User: The target is membrane-associated Zn-dependent protease 1 from Plesiomonas, and the binder is a 64-residue minibinder.

Target sequence: MANKISLGVITSLFLFSSSVHAEQSLHLLFHMGVGLNGEFYIGGTLENKGETDVYAGFIVVTPFDKNCHPKNPLFLPISEPIKSGYKQEFRIPVEGELYAYEISALHAMDSLSRKIAVIDDTAIIMKGKKNKHIQRCLQARKNN

Starting binder: MSDEYRIYFRDDGTIAIVDKDGKPKLLNEEYIDPDDIEHIKAFLRSIGYIATDSEDNVLRVRKL

This is the structural model for those sequences.
């Protein structure tokens, strides 16, 4: 039972400990929709939790009407590079009444145009009874 | 003063937004973790509103 098995175990443990981190990630911390004085907006907060600056990227939001039909997607470029450890807020005006929306895409790149992973920290919070309009529209699309 | 609103944080973690007359405004009502309050303030400021703490569990929101 000799030396080969012992060597393999040690190698596996080192690979486990060495491969876990130095993640390059942009986190979506928060988003909401609001209507004030007849004006509607979707906004949120991003945080670069990685070690590489986010040089460029964009956000796509799909609003829905009260029949859960998607309206035209809204595109918003990341307004400025997001340095490692920094947050950036975004806002997107919405034409017409806002019933529901989803973040359809969120893309980020470093200065060499390499993809930066994006993580939606809000997914659990938005689940369940939070934002029933979004849940209803998502369910309706799955059944069709 | 027609542009004033109040945000109430309920004990069950939901929020309500009302105008100065107490009439509710449509918002993402199901919603927001109370721990998101600083994110809410930042977003409202970005669209021309300032939210300040007021009474227990209440934000006062006014247009800048």
């Amino acid at each position: 039972m000799a030396n080969k098995i012992s060597l393999g175990v040690i190698t596996s443990l080192f690979l486990f400990s060495s491969s876990v981190h130095a993640e390059q990630s942009l986190h979506l911390l928060f988003h909401m929709g609001v209507g004030l004085n007849g004006e509607f907006y979707i906004g949120g907060t991003l945080e670069n939790k990685g070690e590489t600056d986010v040089y460029a990227g964009f956000i796509v939001v799909t609003p829905f009407d009260k029949n859960c039909h998607p309206k035209n997607p809204l595109f918003l470029p990341i307004s400025e590079p997001i340095k490692s450890g920094y947050k950036q807020e975004f806002r997107i005006p919405v034409e017409g009444e806002l019933y529901a929306y989803e973040i359809s895409a969120l893309h980020a790149m470093d200065s060499l145009s390499r993809k930066i992973a994006v993580i939606d920290d809000t997914a659990i919070i938005m689940k369940g009874k939070k934002n029933k309009h979004i849940q209803r529209c998502l369910q309706a699309r799955k059944n069709n | 003063m027609s542009d004033e609103y109040r945000i109430y944080f309920r004990d069950d973690g939901t929020i309500a937004i009302v105008d100065k007359d107490g009439k509710p405004k449509l918002l993402n009502e199901e919603y927001i973790d109370p721990d998101d309050i600083e994110h809410i303030k930042a977003f409202l400021r970005s669209i021309g509103y300032i939210a300040t703490d007021s009474e227990d569990n209440v934000l006062r929101v006014r247009k800048l």

What is the site like?

Reply: It is largely a surface of β-strands. The binder's first helix lies across target Phe30, Met32, Val34 and Tyr41, while binder Tyr5 and Tyr49 meet target Leu36 and Asn37. All structures and effects on binding discussed here are computed, not measured.

User: Each mutant is compared with the best so far, the working design. What does I40W do in the binder's helix?

Reply: Predicted affinity is lower. Binder Ile40 rests against target Phe30 and Met32, whereas the tryptophan mutant cannot be placed reliably. Both side chains are hydrophobic, so the indole's size or shape is the likely problem.

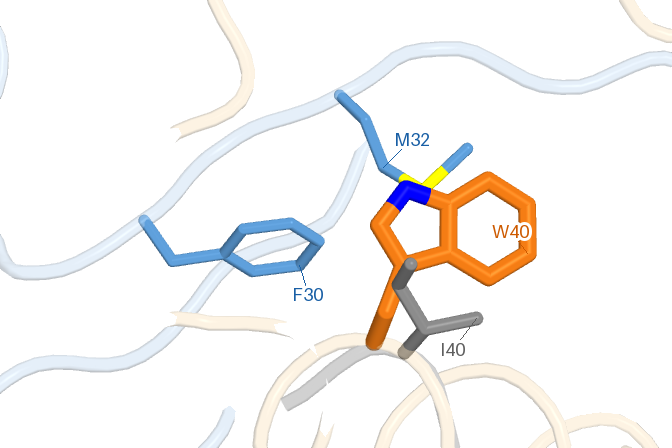
I40W beside target Phe30 and Met32, with the old side chain gray, the new one orange and target residues blue. Only one of the repeated predictions is pictured each time, with dashes for its possible hydrogen bonds; the discussion ignores those that don't recur across predictions.

User: What about L44R, a turn along the helix?

Reply: It is predicted to be very damaging. Binder Leu44 only grazes target Leu36, yet with arginine no dependable binding arrangement emerges. The leucine may support the binder's own hydrophobic packing, where a charge would be costly.

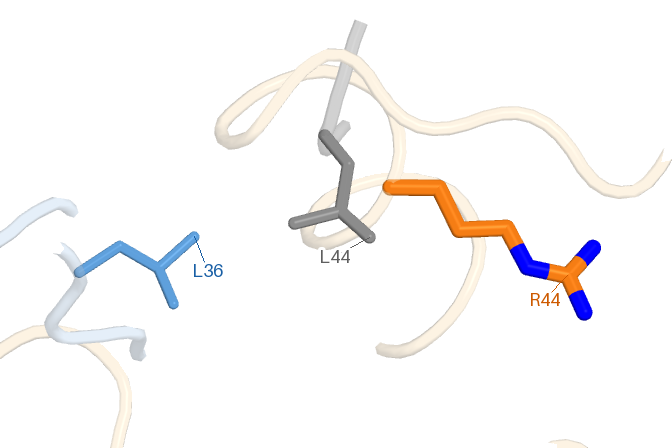
L44R laid onto the earlier design's pose, near target Leu36.

User: And Y5I, in the binder's first strand?

Reply: This is predicted to be tolerated, with little difference either way. Isoleucine keeps the tyrosine's contact with target Leu36 but loses its hydrogen bonds to target Asn37. A new salt bridge between binder Asp12 and target Lys132 may compensate. The change is not kept.

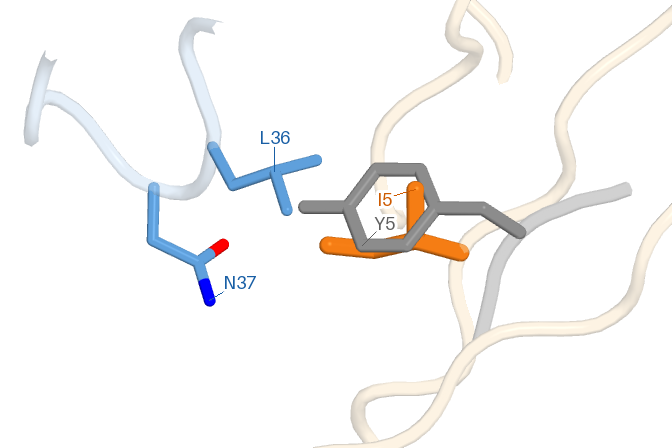
Y5I with target Leu36 and Asn37.

User: Back in the helix, how does I40N fare?

Reply: The mutant is predicted to bind much more weakly. It has no convincing placement on the target. A polar amide probably substitutes poorly for isoleucine against target Phe30 and Met32. Together with I40W, this suggests that both shape and hydrophobicity matter here.

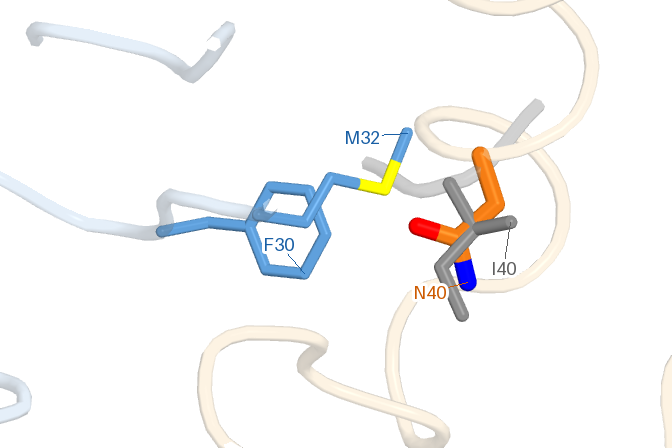
I40N with target Phe30 and Met32.

User: What happens with F43W, in the same helix?

Reply: Predicted affinity drops. Binder Phe43 lies over target Met32, Val34, Tyr41, Ile42 and Gly43, and with tryptophan the complex becomes uncertain. Glycine leaves room on a sheet's surface, perhaps enough for a phenyl ring but too little for an indole.

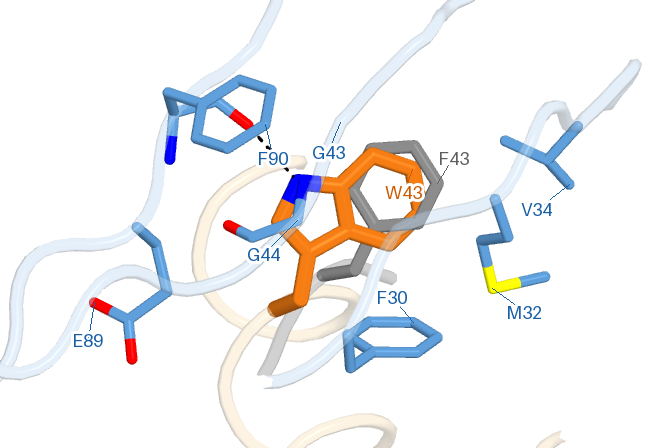
F43W among target Phe30, Met32, Val34, Gly43 and Glu89.

User: And I47W, farther along?

Reply: It is predicted to be damaging. Binder Ile47 leans on target Tyr41, but the mutant's placement is too doubtful to assign contacts. An aromatic neighbor evidently does not guarantee useful stacking, and the larger ring may simply not fit.

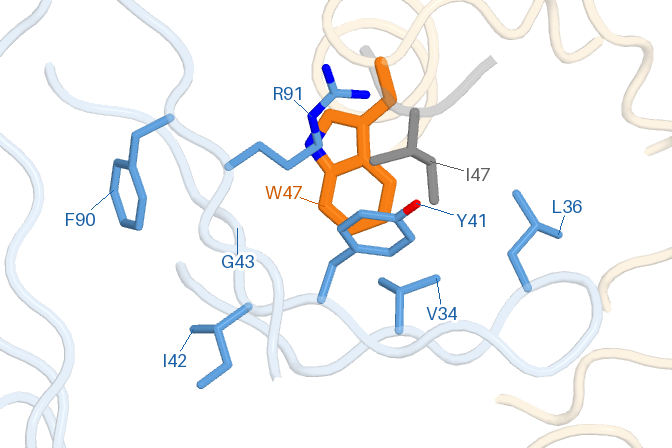
I47W near target Val34, Leu36, Tyr41 and Arg91.

User: What does L27I do, in the loop before the helix?

Reply: This mutant is predicted to bind far more tightly, and it becomes the working design. Binder Leu27 only brushes target Val34 and Gly35. Ile27 nestles against target Gly33, Val34, Leu98, Ala100 and Tyr101, and its backbone hydrogen bonds to that of Gly33.

Binder Lys25 also pairs its backbone with target Gly35 and touches target Leu36, while binder Leu26 reaches target Met32. Binder Tyr5 and Tyr49 lose their bonds to the target's Asn37 side chain. Isoleucine's β-branching favors an extended backbone, which may help the loop lie along the target strand.

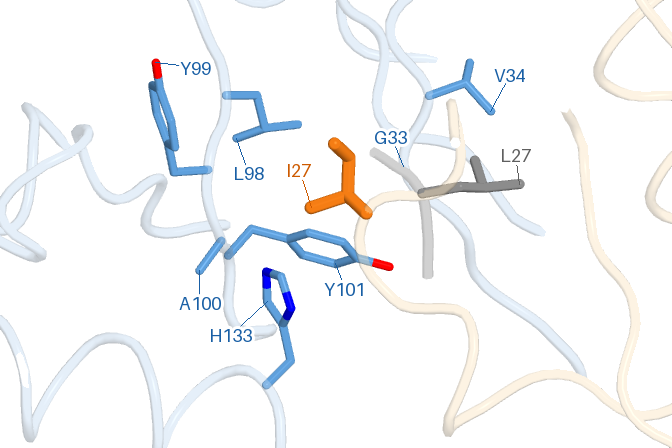
L27I with target Gly33, Val34, Leu98, Ala100 and Tyr101, the old binder laid onto the new pose.

User: With Ile27 in place, what does F43W do?

Reply: Predicted affinity is much lower. Binder Phe43 covers the same patch as before, plus target Arg91, and tryptophan again leaves no trustworthy complex. The rearranged loop does not appear to relax the preference for the smaller ring.

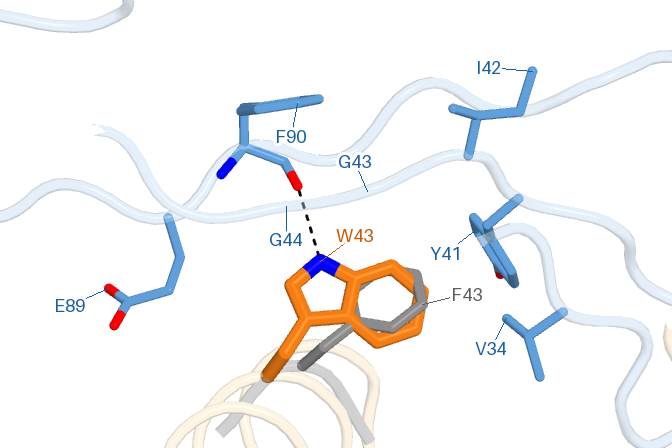
F43W among target Val34, Tyr41, Ile42, Gly43 and Glu89.

User: How about T14E, in the binder's second strand?

Reply: The change is predicted to be severely damaging. Binder Thr14 has no persistent target contact, and glutamate only skims target Lys132. Yet binder Lys25 and Leu26 lose their hold on target Gly35, Leu36 and Met32. The effect seems indirect, and the local contacts do not explain it.

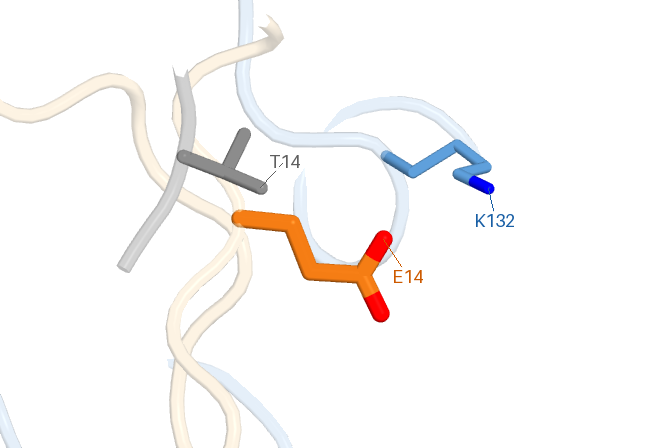
T14E near target Lys132, the old binder overlaid on the new pose.

User: What comes of L26R in the loop?

Reply: Much weaker binding is predicted. Binder Leu26 touches target Met32, whereas arginine forms a salt bridge with target Glu97. Binder Ile27 loses its backbone bond to target Gly33, and binder Lys25 leaves target Leu36. The charge pair seems a poor trade for the loop's fit along the strand.

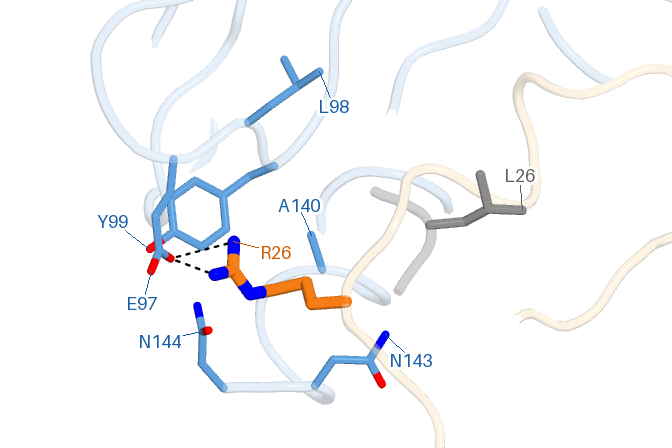
L26R with target Glu97, Leu98 and Tyr99, the old binder laid onto the new pose.

User: And E30A, farther along that loop?

Reply: Predicted affinity falls sharply. Binder Glu30 lies against target Lys129, while alanine finds no lasting partner. The contacts of binder Lys25 and Leu26 disappear too, so the long acidic side chain may help position the whole loop.

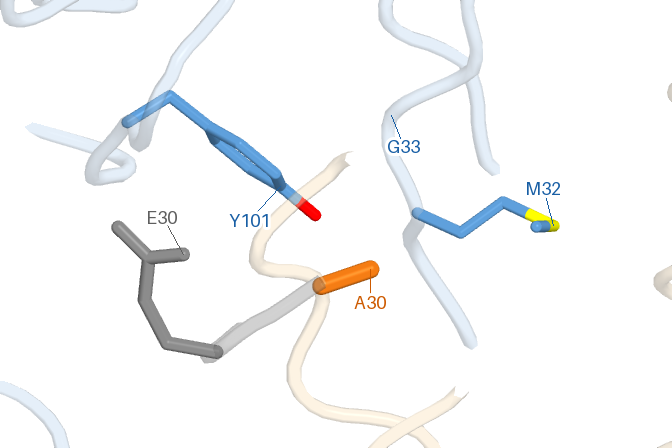
E30A with target Met32, Gly33 and Tyr101, the old binder overlaid on the new pose.

User: What about M1Y, at the binder's N-terminus?

Reply: Predicted affinity is essentially unchanged. Neither methionine nor tyrosine engages the target consistently, so the ring apparently has nothing to contribute. The working design keeps Met1.

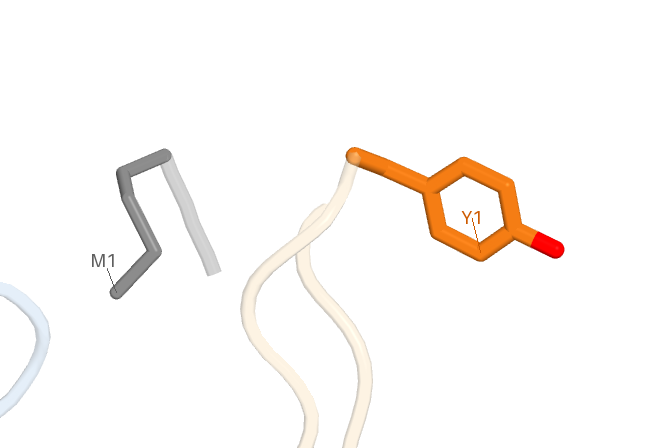
M1Y, the old binder laid onto the new pose, with no target residue close enough to draw.

User: How does the loop change I32D fare?

Reply: It is predicted to be highly damaging. Binder Ile32 lightly touches target Phe30, His31, Met32 and Met126. Aspartate holds none of these contacts, and binder Lys25 and Leu26 lose theirs as well. A carboxylate is probably unwelcome in these mostly nonpolar surroundings.

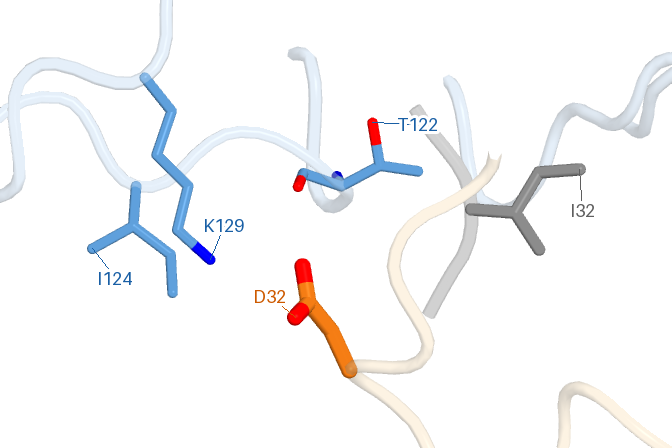
I32D with target Thr122, Ile124 and Lys129, the old binder overlaid on the new pose.

User: Returning to the first strand, what does Y5F do?

Reply: The mutant is predicted to bind far more weakly. Phenylalanine still meets target Leu36 but lacks the hydroxyl, and the hydrogen bond to the target's Asn37 backbone is gone. Binder Ile27 loses its bond to target Gly33, and binder Lys25 and Leu26 lose packing. Binder Ile27 does gain target Tyr99, and binder Glu30 forms a salt bridge with target Arg136.

Since Y5I is tolerated in the starting design, the hydroxyl may matter only once the loop has rearranged.

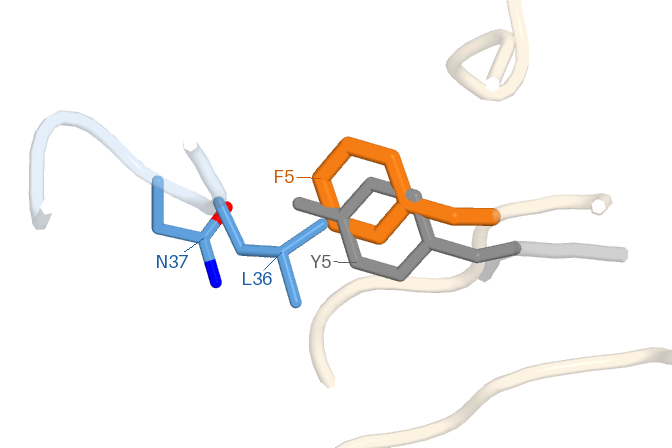
Y5F with target Leu36 and Asn37.

User: And I27V in the loop?

Reply: Predicted affinity is lower. Valine makes only glancing contact with target Tyr99 and Arg136, giving up isoleucine's packing and its backbone bond to target Gly33. Valine is also β-branched, and leucine matches isoleucine in size, so this position seems to need branching and bulk together.

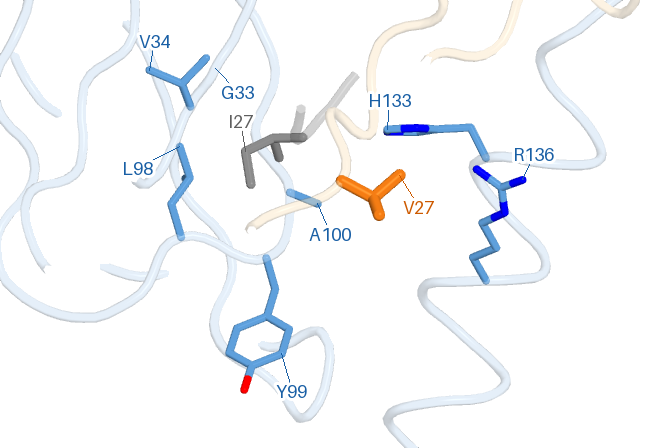
I27V near target Gly33, Val34, Leu98, Tyr99 and Arg136.

User: What is the effect of H39F, in the helix?

Reply: It is predicted to be tolerated, with no clear gain. Like histidine, phenylalanine sits against target Leu29, Phe30 and Thr45, and it also reaches target Lys87. Either flat ring appears adequate, and the working design retains His39.

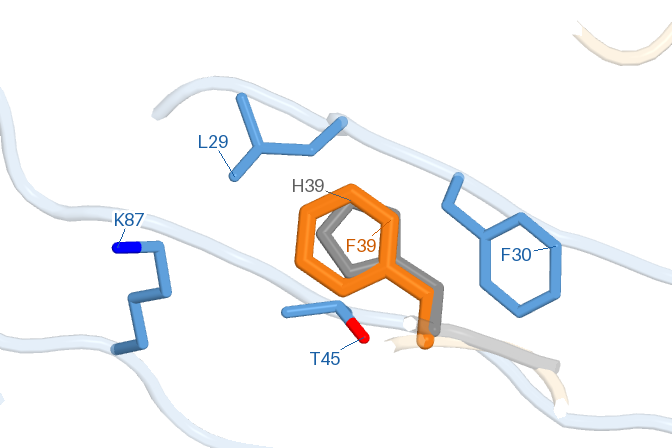
H39F with target Leu29, Phe30, Thr45 and Lys87.

User: How about N28Q, in the loop?

Reply: Weaker binding is predicted. Binder Asn28 touches target Tyr101, and glutamine adds a hydrogen bond to that residue's backbone. Binder Ile27 exchanges target Tyr101 for Tyr99, while binder Glu30 and Tyr31 pick up target His31 and Ile125, respectively. These mostly added contacts do not explain the decline.

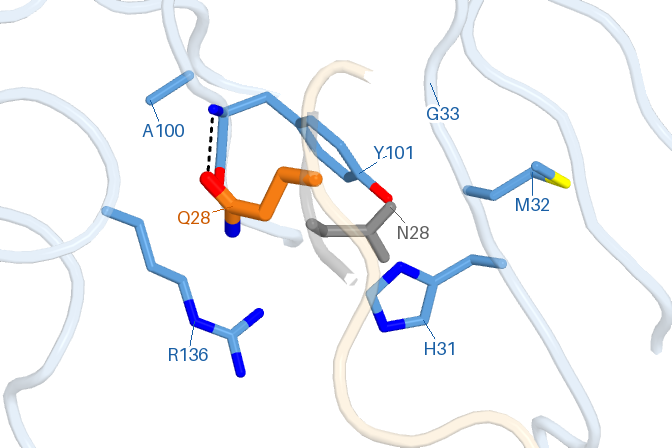
N28Q near target His31, Gly33, Ala100 and Tyr101.

User: What does L26F do in that loop?

Reply: It is predicted to be advantageous and joins L27I in the working design. Where leucine touches target Met32, binder Phe26 settles among target Gly33, Val34, Gly35, Phe40, Leu98 and Tyr99.

The backbone pairing shifts by one residue: target Gly35 now bonds to binder Phe26 instead of Lys25, and target Gly33 to binder Asn28 instead of Ile27. Binder Ile27 moves onto target Met32, and the backbone of binder Gly13 bonds to target Lys129. A broad nonpolar ring plausibly covers this patch better than leucine or arginine can.

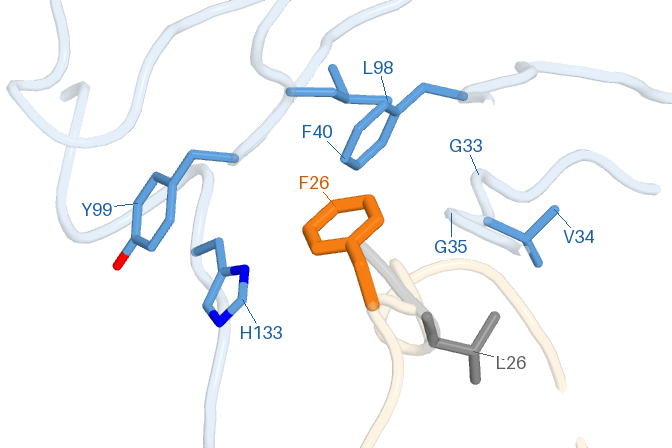
L26F with target Gly33, Val34, Gly35, Phe40, Leu98 and Tyr99, the old binder laid onto the new pose.

User: And E30P, in the same loop?

Reply: Predicted affinity goes down. Binder Glu30 now lies against target Lys129 and Lys132 and hydrogen bonds to the backbone of target His133 and Ile134. Proline instead touches target His31 and Met126. Binder Gly13 loses its bond to target Lys129, and binder Asn28 its bond to target Tyr99. Like alanine, proline lacks glutamate's reach and carboxylate, which may account for both results.

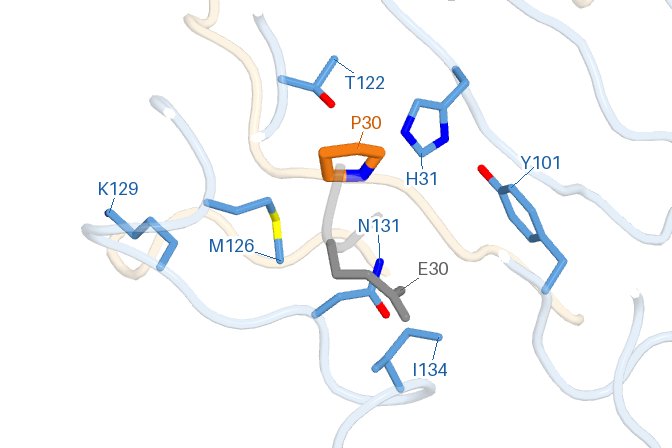
E30P near target His31, Met126, Lys129 and Ile134.

User: Which design comes out best overall?

Reply: L27I/L26F does, with a confidently modelled interface and far higher predicted affinity than the start.

Its sequence is: MSDEYRIYFRDDGTIAIVDKDGKPKFINEEYIDPDDIEHIKAFLRSIGYIATDSEDNVLRVRKL

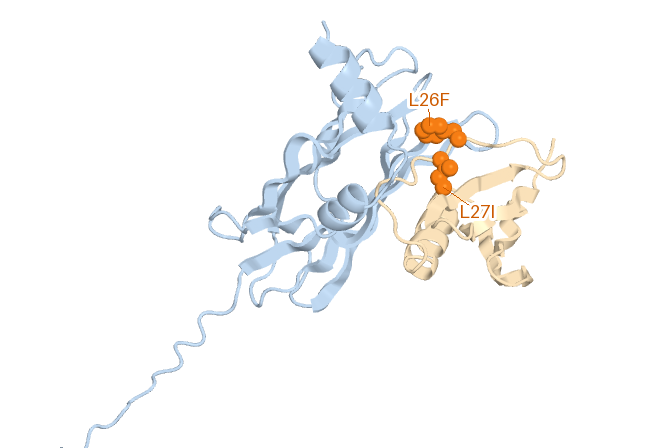
The whole complex, with the target pale blue, the binder pale orange and the L27I/L26F side chains as orange spheres.

User: So what does this target want from a binder?

Reply: The predictions favor a loop that pairs its backbone with target Gly33 and Gly35. In that binder loop, they prefer aromatic Phe26 against target Phe40, Leu98 and Tyr99, isoleucine over leucine or valine at 27, and the shorter amide at 28, though the latter two comparisons precede L26F. They also favor acidic Glu30 near the target's lysines and nonpolar Ile32 beside target Phe30 and Met32.

In the binder's helix, they favor closely fitting hydrophobic side chains: Ile40 on target Phe30 and Met32, Phe43 over target Val34 and Gly43, and Ile47 on target Tyr41. Binder position 39 accepts histidine or phenylalanine, and binder Tyr5 is best kept for its bond to the target's Asn37 backbone.

The predictions argue against tryptophan at binder positions 40, 43 and 47, asparagine at 40, arginine at 26 or 44, acidic residues at 14 or 32, and alanine or proline at 30. They do not favor a new salt bridge that comes at the cost of the loop's backbone pairing.